# Fitting a nanobody to a helical surface of VapC

How do you cover a protein surface that is partly oily and partly charged? Our site, on the bacterial ribonuclease VapC, is mostly helical, and it mixes aliphatic and aromatic side chains with hydroxyls and carboxylates. Burying hydrocarbon is generally favorable, but taking water away from a charge is costly unless a new partner steps in. A binder has to manage both at once.

Here is the target: MRYLVDADWLIDATVGRPAAVRTLDCLSTDGLAVSIIAVAEIYEGAFATADPAATLAAFREFLGSYAILPLTDPIIERFARPRAAPRQQGHLIPDMDLLIAATAVEEDLTLVSRNLRHFERIPNLKRYQSS

And here is the starting nanobody: QVQLVESGGGSVQAGGSLRLSCAASGSTLFIFAIGWFRQAPGKEREGVAALRIRSGKTYYANSVKGRFTVSLDNAKNTVYLQMNSLKPEDTALYYCAAKYPLPYGGLDPDNYQYWGQGTQVTVSA

Here is the predicted structure of the unmutated complex.
Amino acid sequence: MRYLVDADWLIDATVGRPAAVRTLDCLSTDGLAVSIIAVAEIYEGAFATADPAATLAAFREFLGSYAILPLTDPIIERFARPRAAPRQQGHLIPDMDLLIAATAVEEDLTLVSRNLRHFERIPNLKRYQSS
Amino acid sequence: QVQLVESGGGSVQAGGSLRLSCAASGSTLFIFAIGWFRQAPGKEREGVAALRIRSGKTYYANSVKGRFTVSLDNAKNTVYLQMNSLKPEDTALYYCAAKYPLPYGGLDPDNYQYWGQGTQVTVSA
Repeated sequence: MRYLVDADWLIDATVGRPAAVRTLDCLSTDGLAVSIIAVAEIYEGAFATADPAATLAAFREFLGSYAILPLTDPIIERFARPRAAPRQQGHLIPDMDLLIAATAVEEDLTLVSRNLRHFERIPNLKRYQSS
Repeated sequence: QVQLVESGGGSVQAGGSLRLSCAASGSTLFIFAIGWFRQAPGKEREGVAALRIRSGKTYYANSVKGRFTVSLDNAKNTVYLQMNSLKPEDTALYYCAAKYPLPYGGLDPDNYQYWGQGTQVTVSA
């Protein structure tokens, strides 16, 4: 298992966007994982559709064969440390992105995400660079 | 990216049977379902049958239910449409198509992204 795929890439793949399908198909030979946080974001998107129940069912079926990584105690500890700092009176990185990054660092995975600017300031995070 | 090739079309008398094949190749990792569609001259393309690749769940138009069966051969990456008790009304150009998980809808042609060239089925009275 080498890559952790963010919700934005997976959503693009579920609608068949060519670059996402091609790239993720290529990366899949080294193993793809999905954070439970990215699944939450995908499910959130289902509720914006004309038929949320049917869309959720399709997402569950599609995701059911992939490695879904839970939040573990070490991941939560890694997430919590930057948020406890008193001089940072708000988090500059959204909580969901920080949880995904903590998962990637803890599991030694390369993060595949289009929103790389949110992740630039996270130490020890490996990021997939699509060119 | 995804290529679909139909085969097995032809001419048959009413009451006869045909089996269509749809061979899929290319970047198929995220393909969610394969469907069969048909279009008679002067009519809109309509859904006939579909199969979800991972679950095996199948869908049929009311006009073919009980007569047509869709199935999957994973080893050959091929979906079949077994057509029994054929009627002249089944005469059409038959297409296979592939869809990603979204938009949802198993027999709506607007939800399918990749299409084969079609294979002609002709049923004589």

The structures are generated by a model, and every effect on binding is predicted from them rather than measured. Residues are numbered sequentially along each chain, without an antibody numbering scheme. Each mutant is made from the best design so far, which I call the template, and the mutations fall in the nanobody's binding loops, CDR1, CDR2 and CDR3.

## Y104->R

We begin in CDR3, trading a tyrosine for a positively charged arginine. The model cannot place the starting nanobody reliably, so we don't know what Y104 touches. Computed binding goes down. The mutant's placement is also uncertain, leaving no contacts to explain the loss.

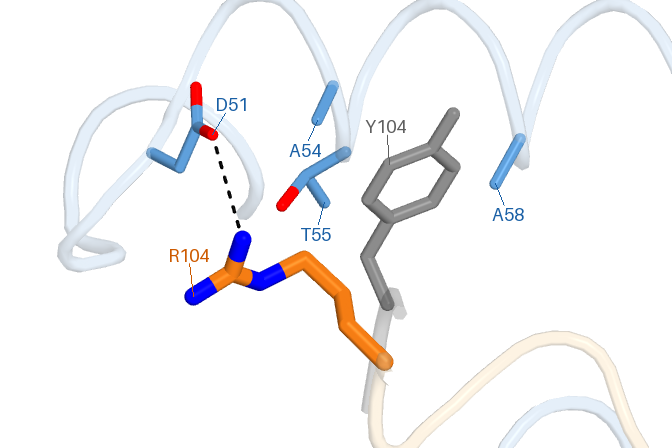
Y104->R, with the old side chain in gray, the new one in orange, and target residues D51, A54, T55 and A58 in blue. Here and below, any dashes link polar atoms that lie close in one sampled model; the description keeps to bonds found in a majority of the models.

## L102->W

Nearby in CDR3, L102, whose partners are also unknown, becomes a bulky tryptophan. This mutant is a poorer predicted binder. Size might be the trouble, but without a dependable structure that is a guess.

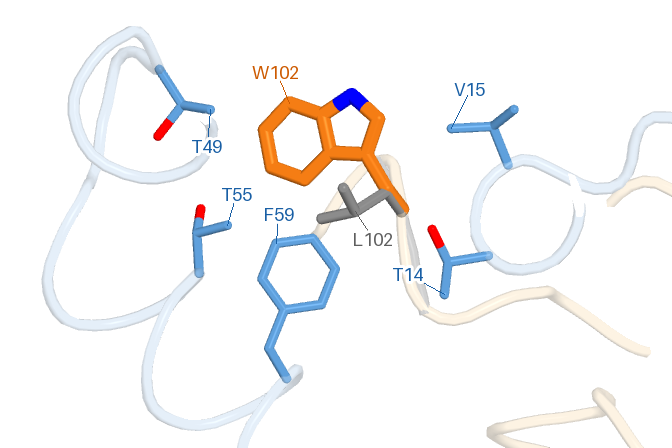
L102->W beside target residues T14, V15, T49, T55 and F59.

## L102->F

What about a smaller ring, phenylalanine, in place of the same leucine? Predicted binding is essentially unchanged. The interface remains unresolved, and the starting design stays our template.

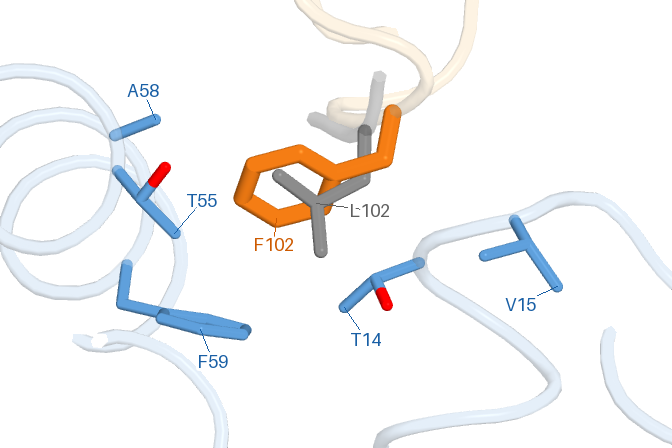
L102->F beside target residues T14, V15, T55, A58 and F59.

## F32->L

Over in CDR1, F32 has no contacts we can assign yet. Leucine keeps it hydrophobic but removes the ring. The mutation is predicted to diminish binding. Perhaps the ring matters, though there is no trustworthy geometry to show how.

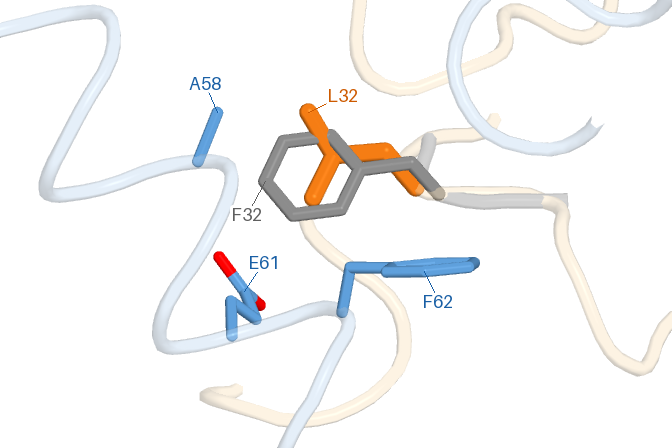
F32->L with target residues A58, E61 and F62.

## F32->R

Now the same phenylalanine becomes arginine, which is long, flexible and charged. By the model, this mutant is less likely to bind. It too lacks a settled position on the target, so the cause stays open.

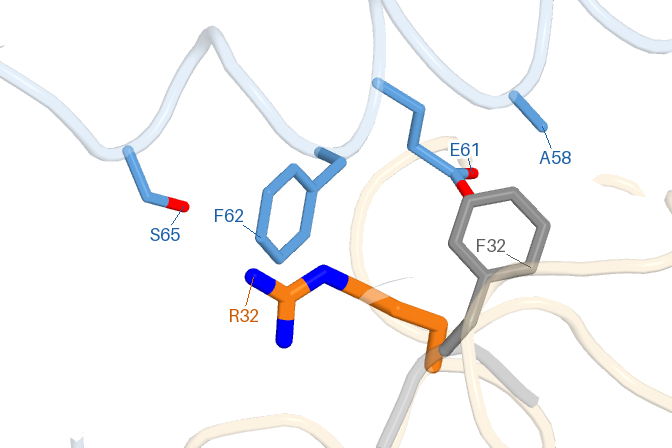
F32->R with target residues A58, E61, F62 and S65.

## P101->S

Back in CDR3, P101, with its partners still undefined, becomes a small, polar serine. Computed binding falls, and we keep the starting design. Losing proline may loosen the loop or remove useful nonpolar surface, but we have no reliable contacts to check.

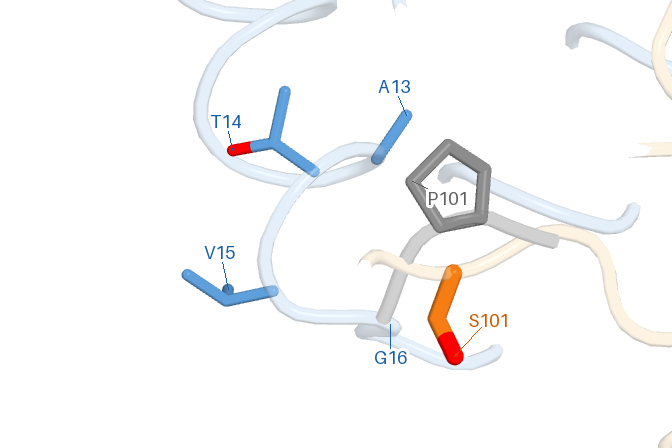
P101->S near target residues A13, T14, V15 and G16, with the old binder laid onto the new pose.

## R52->H

In CDR2, R52 gives way to histidine, a shorter and mostly neutral side chain. Again, we can't say what the old residue touches. This mutant is a better predicted binder, and it becomes the template.

Now we have an interface to read. H52 rests against the target's E61 and forms a hydrogen bond with it. A compact imidazole may meet that carboxylate more neatly than a long arginine, although we have no earlier geometry to compare.

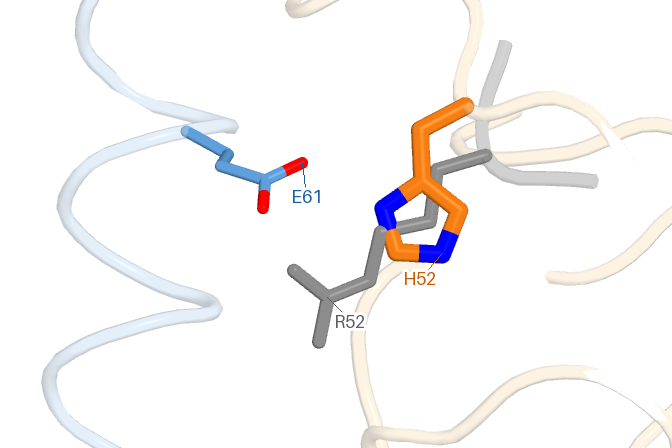
R52->H with target residue E61.

## P101->M

In this template, P101 of CDR3 touches the target's T14 and F62. Here it becomes methionine. The mutation is predicted to boost binding, and we carry it forward with H52.

M101 keeps those neighbors, reaches target residues A58 and F59, and makes a backbone-to-backbone hydrogen bond with T14. Elsewhere, the binder's R54 picks up target Y66, while its L102 lets go of target T55. Replacing proline frees the backbone and restores an amide hydrogen, but serine does that too. So the long nonpolar side chain probably matters, with the caveat that the serine mutant comes from a different template.

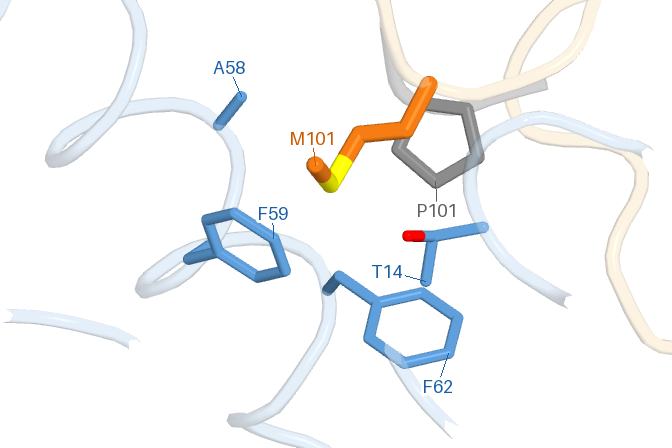
P101->M among target residues T14, A58, F59 and F62.

## F32->R, on R52->H + P101->M

Arginine returns at position 32, and this time we can see the phenylalanine lying against the target's E61 and F62. Computed binding drops sharply. The model can no longer place the nanobody with confidence. You might expect a salt bridge to E61, but the likelier reading is that a nearby charge cannot make up for the lost ring.

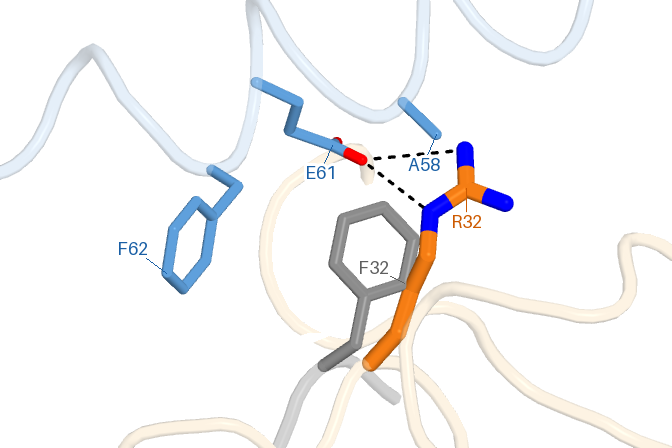
F32->R with target residues A58, E61 and F62.

## L29->I

L29, in CDR1, leans on the target's D25. Isoleucine moves its branch closer to the backbone. The mutant is about as likely to bind, by the model, and the template stands. I29 still touches D25, as you might expect of so similar a residue. The binder's R54 loses target Y66 at no evident cost.

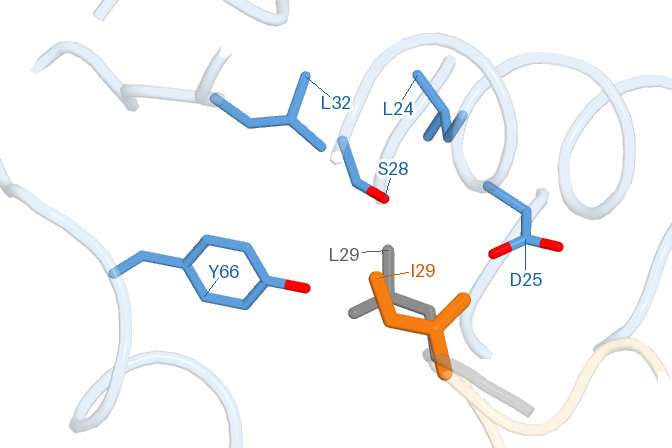
L29->I near target residues L24, D25, S28, L32 and Y66.

## F30->E

Next door in CDR1, F30 nestles against the target's A13, L24 and F62. It becomes glutamate. This is a far poorer predicted binder, with no well-defined interface. Those partners are all nonpolar, so a carboxylate would presumably give up its water and get nothing back.

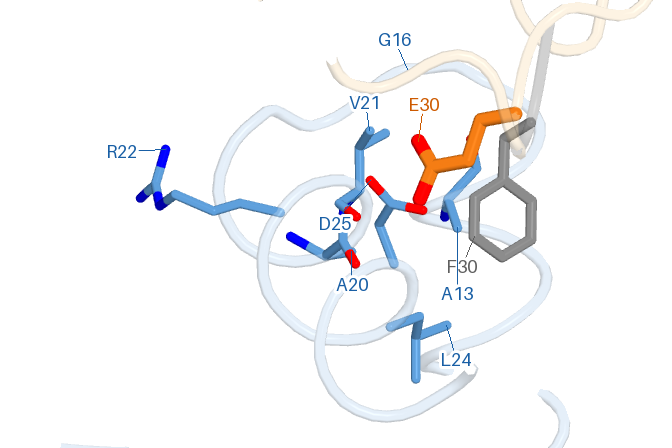
F30->E, laid onto the earlier design's pose, near target residues including A13, V21, L24 and D25.

## L29->S

We return to L29 and its contact with target D25, this time substituting serine. Computed binding holds roughly steady, and the template keeps leucine. S29 does form a hydrogen bond to D25. That bond may simply replace ones both groups already make with water, so a new contact need not be a net gain.

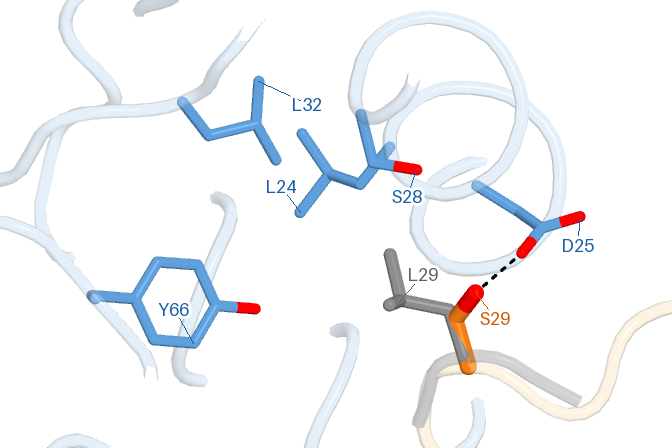
L29->S near target residues L24, D25, S28, L32 and Y66.

## F30->L

Now F30 becomes leucine, offering the target's A13, L24 and F62 a smaller hydrophobic partner. The mutation is predicted to diminish binding greatly. The nanobody's placement becomes uncertain, which suggests that being oily is not enough here. The ring's reach or flat shape may be needed.

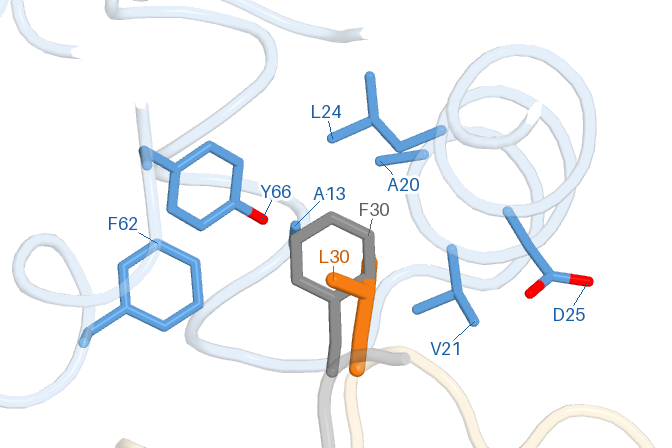
F30->L among target residues including A13, V21, L24 and F62.

## F30->V

Valine, shorter still and branched near the backbone, takes the place of F30 against that same nonpolar patch. By the model, the mutant is much less likely to bind, and no reliable complex emerges. Glutamate, leucine and valine all lack the large aromatic ring, so I infer that it serves as an anchor. F30 stays.

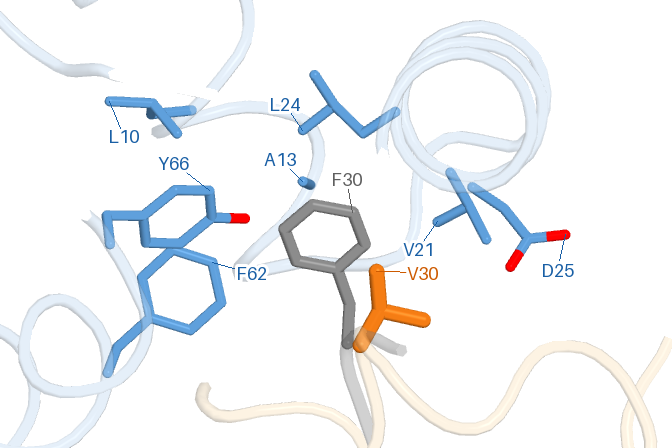
F30->V among target residues including A13, V21, L24 and F62.

## L102->H

In CDR3, L102 sits against the target's V15. Histidine puts a polar ring there. Computed binding goes down steeply, and the interface is no longer readable. Valine's side chain offers histidine no hydrogen bond. Taken with the tryptophan and phenylalanine mutants of the starting design, this points to a preference for a nonpolar residue of moderate size.

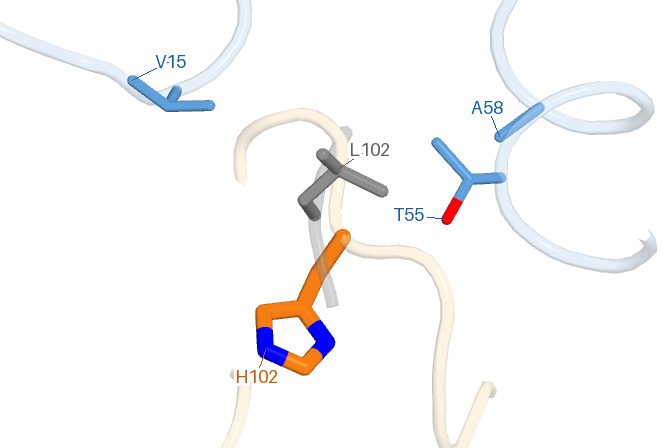
L102->H with target residues V15, T55 and A58.

## Y104->L

Y104, in CDR3, now touches the target's A58 and hydrogen-bonds to its E61. Leucine removes both the ring and the hydroxyl. The mutant is a far better predicted binder and becomes the template.

L104 settles against different target residues, A54 and T55. The binder's F32 gains a contact with target A58, while its R54 loses target Y66. A compact hydrophobe may fit this stretch of helix better and leave room for F32. The earlier arginine, long and charged, would offer neither advantage. Notice that predicted binding improves even though a hydrogen bond is lost.

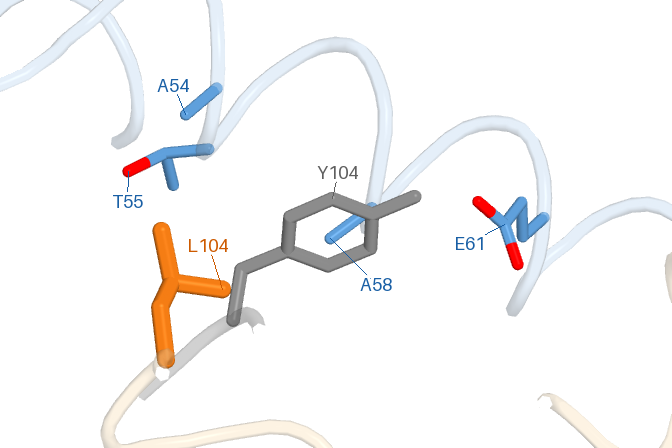
Y104->L with target residues A54, T55, A58 and E61.

## F32->K

With F32 of CDR1 now lying across the target's A58, E61 and F62, it is replaced by lysine. The mutation is predicted to diminish binding severely, and the template is retained. The model finds no dependable placement for this mutant. As with arginine, a flexible cation seems a poor substitute for the ring, and the earlier leucine result suggests that a smaller hydrophobe falls short too.

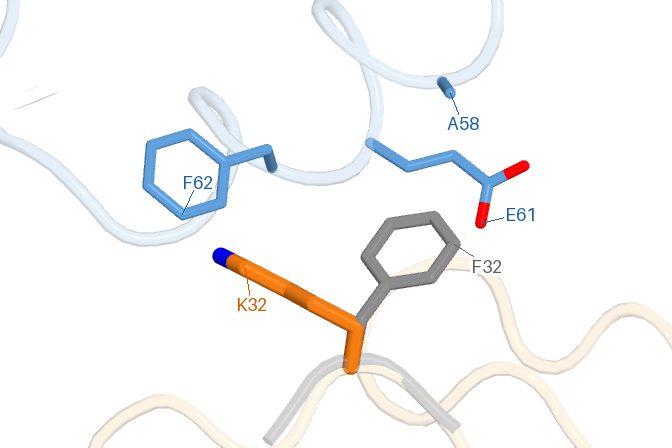
F32->K, laid onto the earlier design's pose, with target residues A58, E61 and F62.

## R52->H + P101->M + Y104->L

The best design overall carries these three mutations. It is a far better predicted binder than the starting nanobody, although the model is only moderately confident of its interface.

Here is its sequence: QVQLVESGGGSVQAGGSLRLSCAASGSTLFIFAIGWFRQAPGKEREGVAALHIRSGKTYYANSVKGRFTVSLDNAKNTVYLQMNSLKPEDTALYYCAAKYMLPLGGLDPDNYQYWGQGTQVTVSA

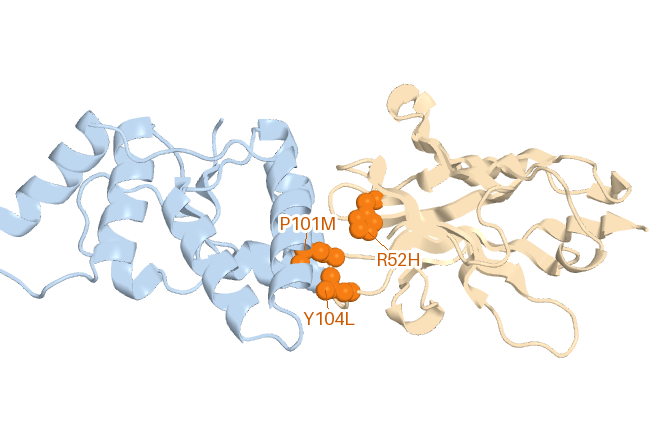
The whole final complex, with the target in pale blue, the binder in pale orange, and the side chains that differ from the start as orange spheres.

So what does this target want? In CDR1, the predictions favor two phenylalanines that both meet the target's F62. F30 also covers target A13, V21 and L24, while F32 covers target A58 and E61. Position 29 is more forgiving, accepting leucine, isoleucine or serine beside target D25.

In CDR3, they favor medium-sized nonpolar side chains. M101 reaches target T14, A58, F59 and F62, L102 meets target V15, and L104 rests on target A54 and T55. The backbones of M101 and L102 both hydrogen-bond to the backbone of target T14. Y100 also lies against target V15, G16 and V21, though no mutant tests its importance.

In CDR2, the modelled interface is more polar. Histidine is favored over arginine at position 52, where it hydrogen-bonds to target E61. The binder's S55 adds a hydrogen bond to that carboxylate and K57 a salt bridge, both likewise untested.

The predictions argue against shrinking or charging either CDR1 phenylalanine, and against serine at 101, histidine or tryptophan at 102, and arginine at 104. They favor a binder that covers the nonpolar surface with closely fitting side chains from CDR1 and CDR3 and meets the charge of target E61 from CDR2.